The target is a DUF3127 domain-containing protein from the Chryseobacterium group, possibly a single domain of it. Its site is made mostly of strands, which present aromatic and aliphatic side chains alongside polar and acidic ones, together with an adjoining loop.

Target sequence: MKLKATIVDETSPDHNSVIVSFEGDKNKKHFEIKCDFNPYVHKMRKWDSWEFSITWDSEIYTDKKTGEKSYFTYLICQRAVEINSPYGKKD

The binder is a helical minibinder of 71 residues, with this starting sequence: SVERVLRELEGYGILSSREVASARRAYYSERAFLRRRAGSDDPIVRRIRRANRTFLAFLETLLSIARSRAS

Backbone model:
């Protein structure tokens, strides 16, 4: 699904996570999205507005002591398109 | 409740029936794991608990957005 969001924390060259607040969320909650690209390399900056192609996936965790499995559900993004930036044009 | 949120998201056409089934399975698997570890402060259990709460919050946020656009 495609969702518009504002980036609310600095991106980093060291990881592929971005922290956002979704457009239309009255509570302005913050969500971590794990990207399959580096948001810092793609010039995704704090306070920029982007449209994210979001889904979720699950990672399996196995408890080493009991062998019991749990699912680790997280938000993922494979593509994002810039909508607006308070820093002006990016050439 | 998660069941009401999922039913409404399907009703708005935001989630397909397949996506609803996937979300339900993931949410309740995490809840079952966490119930057996109530009160644990193990770092992995805390991460799973946070992920479970965050996923429900995401679904509720989708519903809130959908309701706002429909009104």
């Amino acid at each position: 699904m495609k969702l518009k969001a504002t980036i609310v924390d600095e991106t980093s060259p060291d990881h592929n996570s971005v922290i956002v607040s979704f457009e239309g969320d009255k509570n302005k909650k913050h969500f971590e999205i794990k990207c399959d690209f580096n948001p810092y390399v793609h010039k995704m900056r704090k306070w920029d507005s982007w449209e994210f192609s979001i889904t979720w996936d699950s990672e399996i965790y196995t408890d080493k002591k009991t062998g019991e499995k749990s699912y680790f559900t997280y938000l993922i993004c494979q593509r994002a398109v810039e909508i607006n930036s308070p820093y002006g044009k990016k050439d | 409740s998660v069941e009401r949120v999922l039913r409404e998201l399907e009703g708005y056409g935001i989630l397909s029936s397949r996506e609803v089934a996937s979300a339900r399975r993931a949410y309740y698997s995490e809840r079952a794991f966490l119930r057996r570890r109530a009160g644990s402060d193990d770092p992995i259990v805390r991460r799973i608990r946070r992920a479970n709460r965050t996923f429900l919050a995401f679904l509720e946020t989708l519903l809130s957005i959908a309701r706002s656009r429909a009104s």

No affinity experiments stand behind what follows; the structures and binding outcomes are all predictions. Each mutant is built on and compared with the baseline, the best design so far. Mutations always refer to the binder.

How does E19Q+S29R look for binding?

Result: Promising; predicted binding improves, and this mutant becomes the baseline. Both positions lie in helix 2. Q19 rests against target W56 as the glutamate did, while R29 keeps the serine's contact with target Y71 and adds a hydrogen bond to target S58. Nearby, binder L15 and S22 gain contacts with target M1 and W56, respectively. Arginine's reach may help, but neither mutation is tested alone.

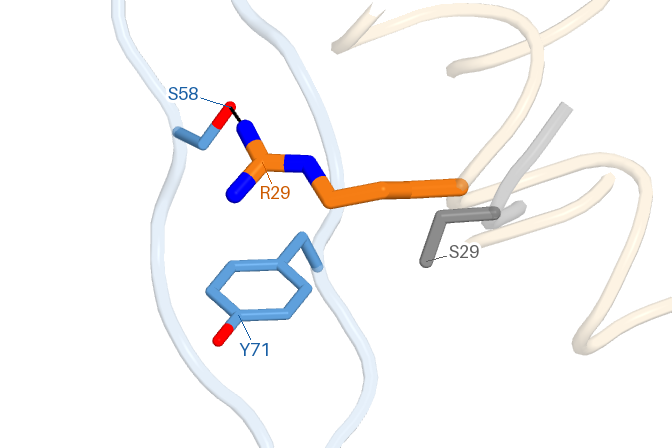
S29R beside target S58 and Y71, with the old side chain in gray, the new one in orange and target residues in blue. Only one of the repeated predictions is pictured each time, with dashes for its possible hydrogen bonds; only those that persist from model to model count as bonds in the text.

Real talk, is R29H+E30D bad news for binding?

Result: Yes, predicted binding suffers. In helix 2, H29 still touches target Y71 but loses the hydrogen bond to target S58. Binder E30 bonds to both the side chain and backbone of target T73, whereas D30 bonds to target S70 and the Y71 backbone. Aspartate is one carbon shorter and may be unable to reach the original partner.

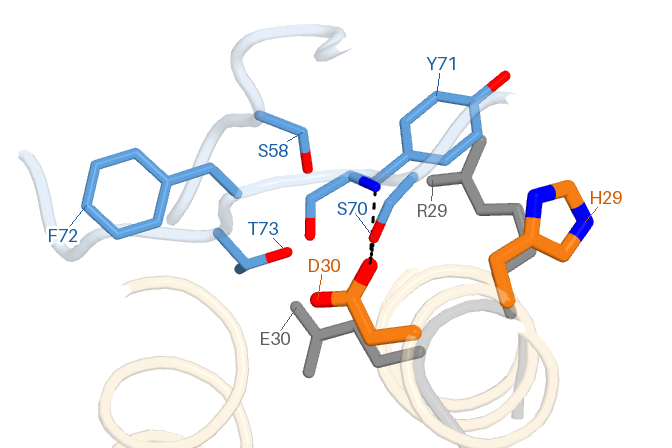
E30D and R29H with target S58, S70, Y71, F72 and T73.

Does F55Y+L62F improve complementarity at the interface with the target?

Result: No, predicted binding worsens sharply. In the baseline's helix 3, F55 sits against target W56 and T73, and L62 against target M1 and L3. The mutant cannot be placed reliably on the target, so its contacts are unknown. Both side chains grow, which may overcrowd a closely fitted hydrophobic surface.

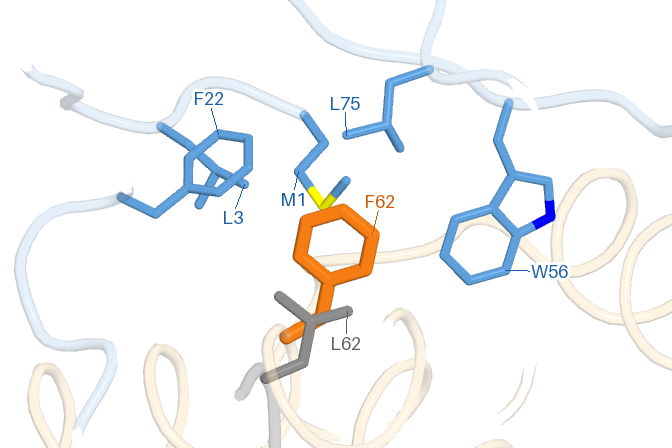
L62F with target M1, L3, F22, W56 and L75.

How does R36H+I44K look for binding?

Result: Unremarkable, with predicted binding about the same, so the baseline stays. H36 in helix 2 gives up the arginine's salt bridge to target E68. In helix 3, K44 only grazes target S70, whereas the isoleucine leaned on target Y61. Neither original contact appears essential.

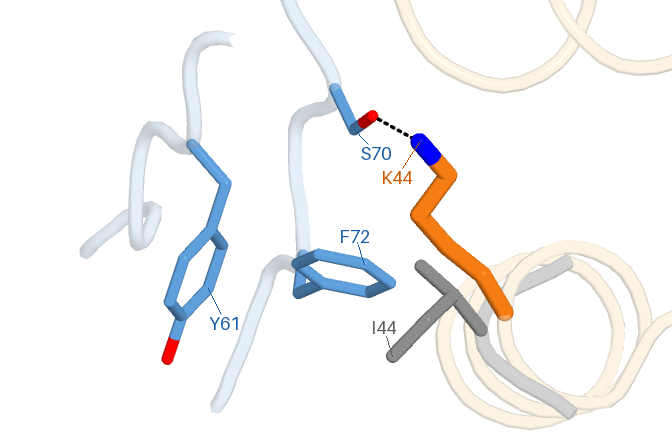
I44K with target Y61, S70 and F72.

Is E30N+F55Y bad news for binding?

Result: Yes, modelled binding suffers badly. Like aspartate, N30 trades the hydrogen bonds to target T73 for bonds to target S70 and Y71. Y55 keeps the phenylalanine's partners, target W56 and T73, but binder Q19 loses its contact with that tryptophan and binder S22 its hydrogen bond to it. A short side chain at 30 and a hard-to-bury hydroxyl at 55 may both contribute.

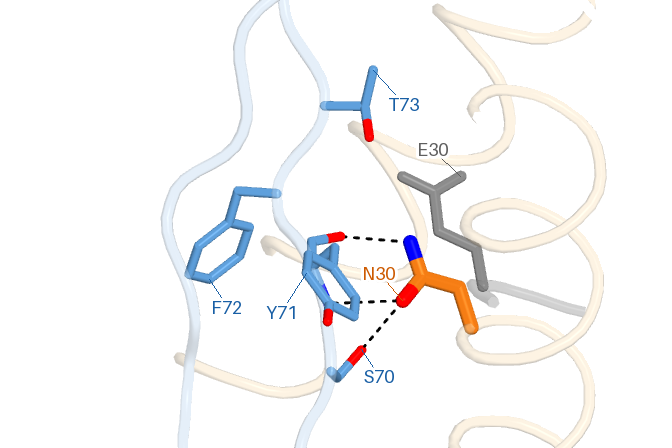
E30N with target S70, Y71, F72 and T73.

Does A23Q+R36D improve the fit to the target?

Result: No, binding is predicted to be far weaker. Q23 in helix 2 still meets target W56, but binder Q19 and S22 again lose interactions with that ring, and binder L15 leaves target M1. Glutamine may be too large for the alanine's space. D36 also drops the salt bridge to target E68 and could repel that acidic residue.

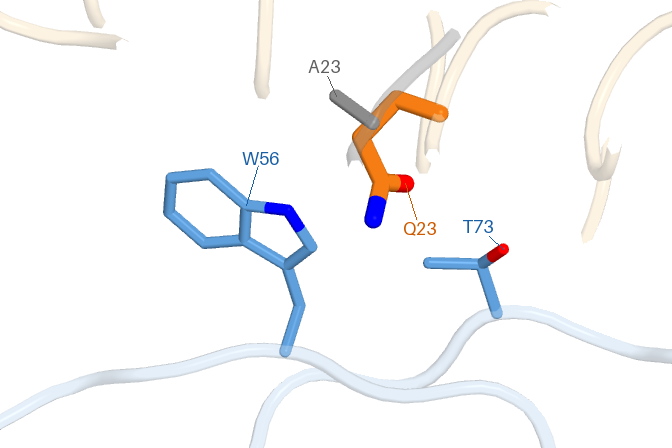
A23Q with target W56 and T73.

How does D41G+A51N look for binding?

Result: Poor; predicted binding deteriorates. Binder position 41 lies in a loop and has no lasting target contact in either form. N51 in helix 3 keeps the alanine's contact with target F72 and adds a hydrogen bond to the backbone of target T73. The contacts do not explain the decline; glycine may loosen the loop, or burying an amide may cost more than the bond returns.

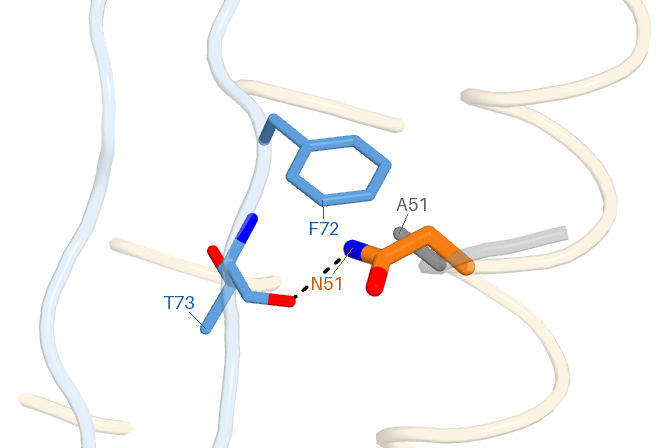
A51N with target F72 and T73.

Real talk, is A51N+A57E bad news for binding?

Result: Yes, computed binding suffers. N51 makes the same added bond to target T73. Further along helix 3, E57 touches target F31 as the alanine did, and binder R69 gains a salt bridge to target E23. A second decline casts suspicion on the shared A51N, although a charge beside an aromatic ring could also be costly.

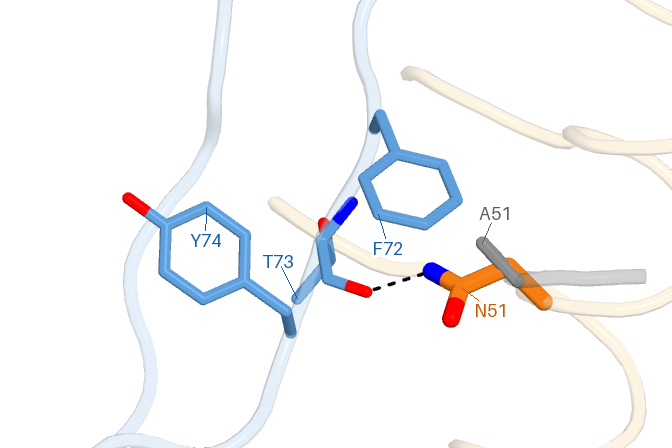
A51N with target F72, T73 and Y74.

Does I44L+A51L+F58Y improve complementarity at the interface?

Result: No, predicted binding is essentially unchanged, and these helix 3 mutations are not kept. L44 shifts from target Y61 to F72, a ring that L51 touches just as the alanine did. Y58 retains target L3, F22, F31 and L75 and adds I54. That leucine is tolerated at 51, at least in this combination, suggests that any trouble with asparagine comes more from polarity than size.

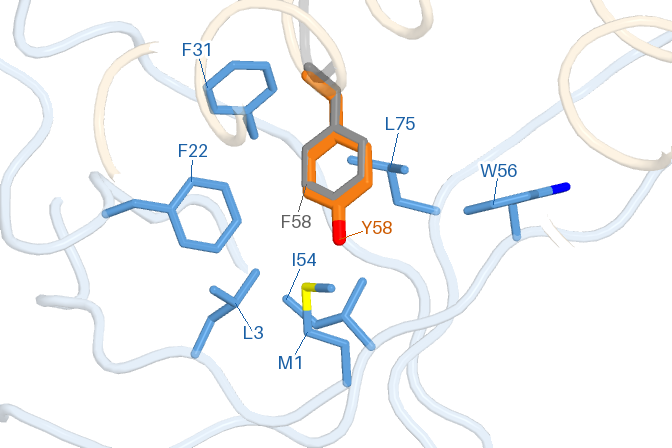
F58Y with target L3, F22, F31, I54 and L75 among its neighbours.

How does S22Y+A51Q look for binding?

Result: Very poor; predicted binding deteriorates steeply. Y22 in helix 2 stays against target W56 but exchanges the serine's hydrogen bond to it for bonds to target S58, and binder A23 loses the tryptophan. Q51 leaves target F72 and only brushes T73 and Y74. The new hydrogen bonds apparently cannot offset disturbed packing at both aromatic residues.

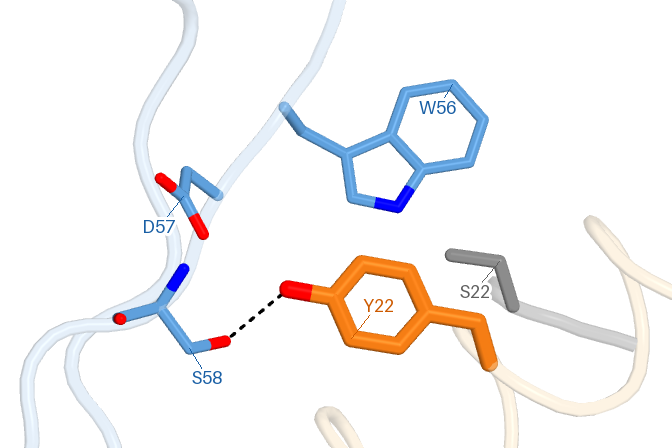
S22Y with target W56, D57 and S58.

Is F33Y+I48V+T61A bad news for binding?

Result: No, good news: predicted binding rises, and all three mutations join the baseline. Y33 in helix 2 keeps target S70 and adds E68. In helix 3, the smaller V48 still meets target F72, and A61 still meets target D25 and F31. Binder S64 now bonds to the backbone of target G24 and K26, and binder I65 reaches target F22. Alanine may let the helix settle closer to the target loop, though its effect is not isolated.

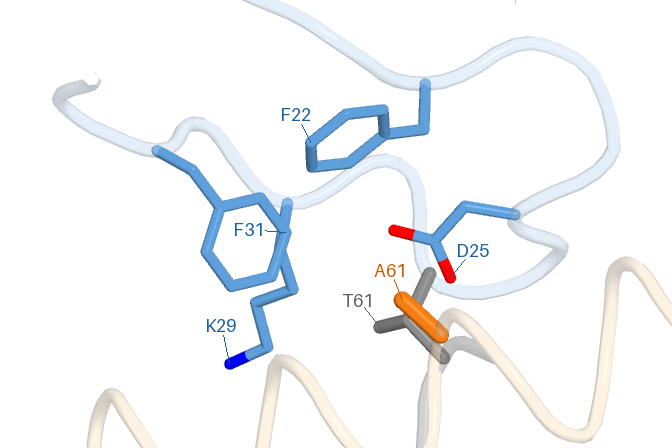
T61A with target F22, D25, K29 and F31.

Does I14M+R37H improve complementarity with the target?

Result: Yes, predicted binding improves, and both mutations carry forward. H37 in helix 2 replaces the arginine's salt bridges to target D63 and E68 with packing and a hydrogen bond at E68. Binder I44 also gains target F72, while binder loop position 14 makes no stable contact before or after. A compact ring may suit this spot better than a flexible charged chain, but the contacts leave the cause open.

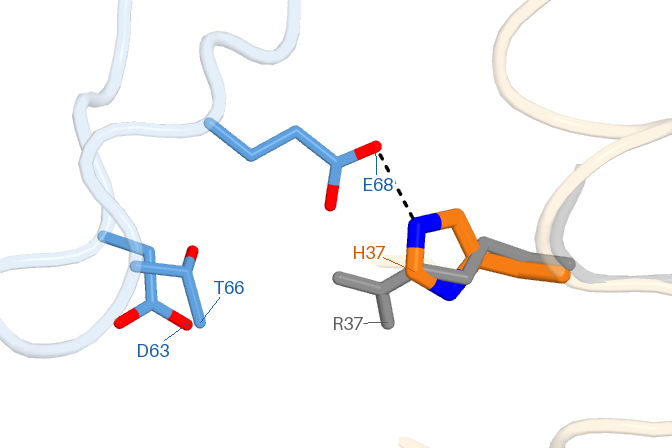
R37H with target D63, T66 and E68.

How does P43E+A51N look for binding?

Result: Poor; modelled binding deteriorates. Position 43 in helix 3 has no persistent target contact as either proline or glutamate. N51 again bonds to the backbone of target T73, but binder R47 loses a salt bridge to target E59, I44 leaves target F72, and R29 loses its bond to target S58. Asparagine at 51 has now accompanied a decline with three different partners, making it the likely cause.

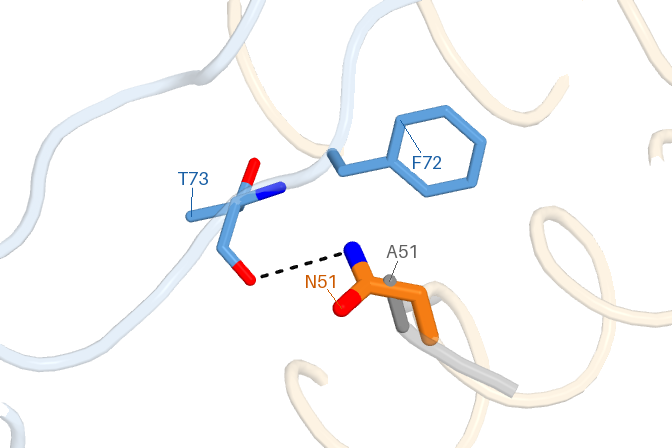
A51N beside target F72 and T73.

Real talk, is R29K+A61I bad news for binding?

Result: Yes, binding is expected to suffer. K29 keeps target Y71 but lacks the arginine's bond to target S58. I61 touches target D25 and F31 as the alanine did, yet binder A57 shifts from target F31 to K29, and binder A51 loses target F72. The branched isoleucine may prop helix 3 away from the surface, though the lysine could share the blame.

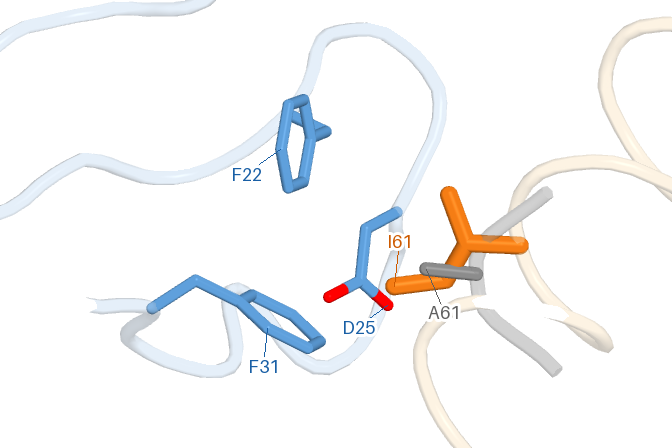
A61I with target F22, D25 and F31.

Does A23L+F58Y improve complementarity at the interface?

Result: No, predicted binding worsens greatly. L23 remains against target W56, but binder S22 loses its hydrogen bond there and binder L15 leaves target M1. Y58 holds target F22, F31 and L75 while losing L3, I54 and W56. Since F58Y was tolerated in an earlier combination, and both larger residues at 23 accompany steep declines, crowding at 23 is the likelier explanation.

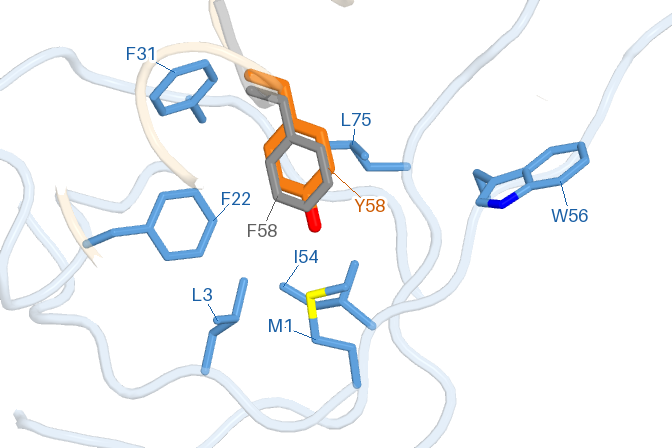
F58Y with target M1, L3, F22, F31, I54, W56 and L75.

How does Y33H+R36N look for binding?

Result: Unremarkable, with computed binding about level and the baseline retained. H33 preserves the tyrosine's contacts with target E68 and S70 and adds a hydrogen bond to that serine. N36 forfeits the salt bridge to target E68, which again seems dispensable, perhaps because water competes for those charges.

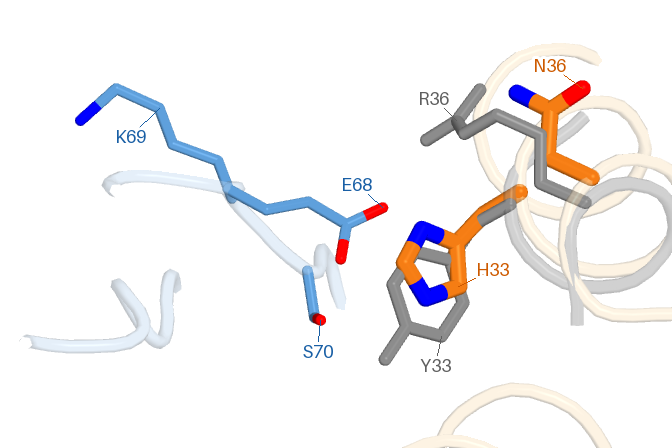
Y33H and R36N with target E68, K69 and S70.

Is R29L+Y33H bad news for binding?

Result: No, the news is neutral: predicted binding holds about steady, and the baseline stays. L29 lies against target Y71 without the arginine's bond to target S58, while H33 keeps target S70 but loses E68. The hydrogen bond from position 29 therefore looks optional, and leucine may compensate through hydrophobic packing against the tyrosine.

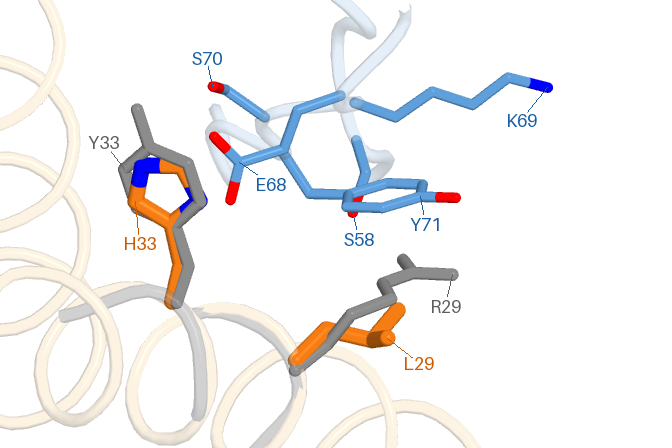
Y33H and R29L with target S58, E68, K69, S70 and Y71.

Does D42S+S68A improve the fit to the target?

Result: No, predicted binding is about the same, and neither mutation is kept. Binder loop position 42 has no stable target contact in either form, and A68 in helix 3 loses only the serine's faint touch on target G24. Both positions appear peripheral.

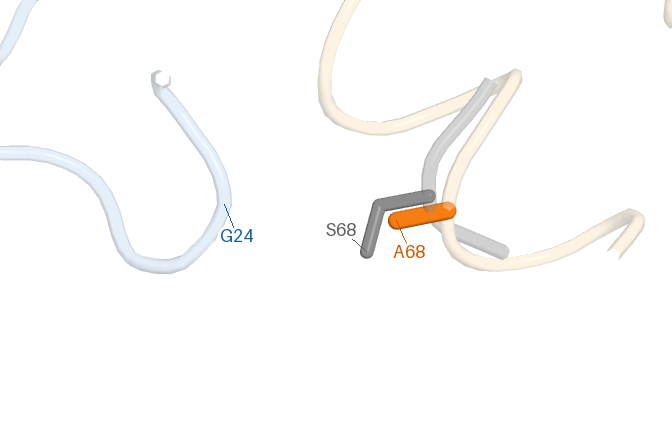
S68A with target G24.

The best design overall carries I14M+E19Q+S29R+F33Y+R37H+I48V+T61A. It is predicted to bind far better than the starting design, and its interface is modelled with confidence.

Its sequence: SVERVLRELEGYGMLSSRQVASARRAYYRERAYLRRHAGSDDPIVRRVRRANRTFLAFLEALLSIARSRAS

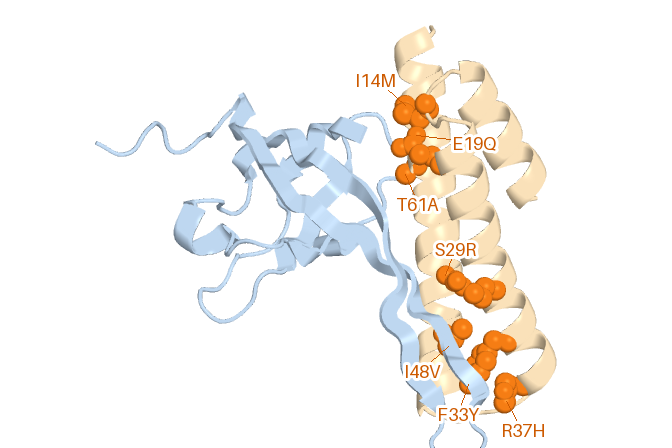
The whole final complex, with the target in pale blue, the binder in pale orange and the side chains that differ from the start as orange spheres.

The predictions favor a binder that covers this target's hydrophobic strand surface closely. On helix 3, F58 sits among target L3, F22, F31, I54, W56 and L75, flanked by binder F55 and L62, while binder V48 and A51 cover target F72. Position 51 appears to need a nonpolar side chain, and a small residue at 61 seems to help binder S64 reach the target loop. Binder L15, Q19, S22 and a small A23 surround target W56. Among polar contacts, the predictions favor glutamate at 30, long enough to bond to target T73, and the best design places histidine at 37 against target E68. Arginine or leucine can serve at binder position 29, and tyrosine or histidine at 33, while 36, 42, 44 and 68 tolerate some change.

The predictions argue against bulk at binder positions 23 and 61, amides at 51, shorter side chains at 30 and tyrosine at 55, with less certain warnings against aromatic rings at 22 and 62. All of these are inferences from combined mutations. Across the series, preserving close packing is favored over adding a hydrogen bond that disturbs it.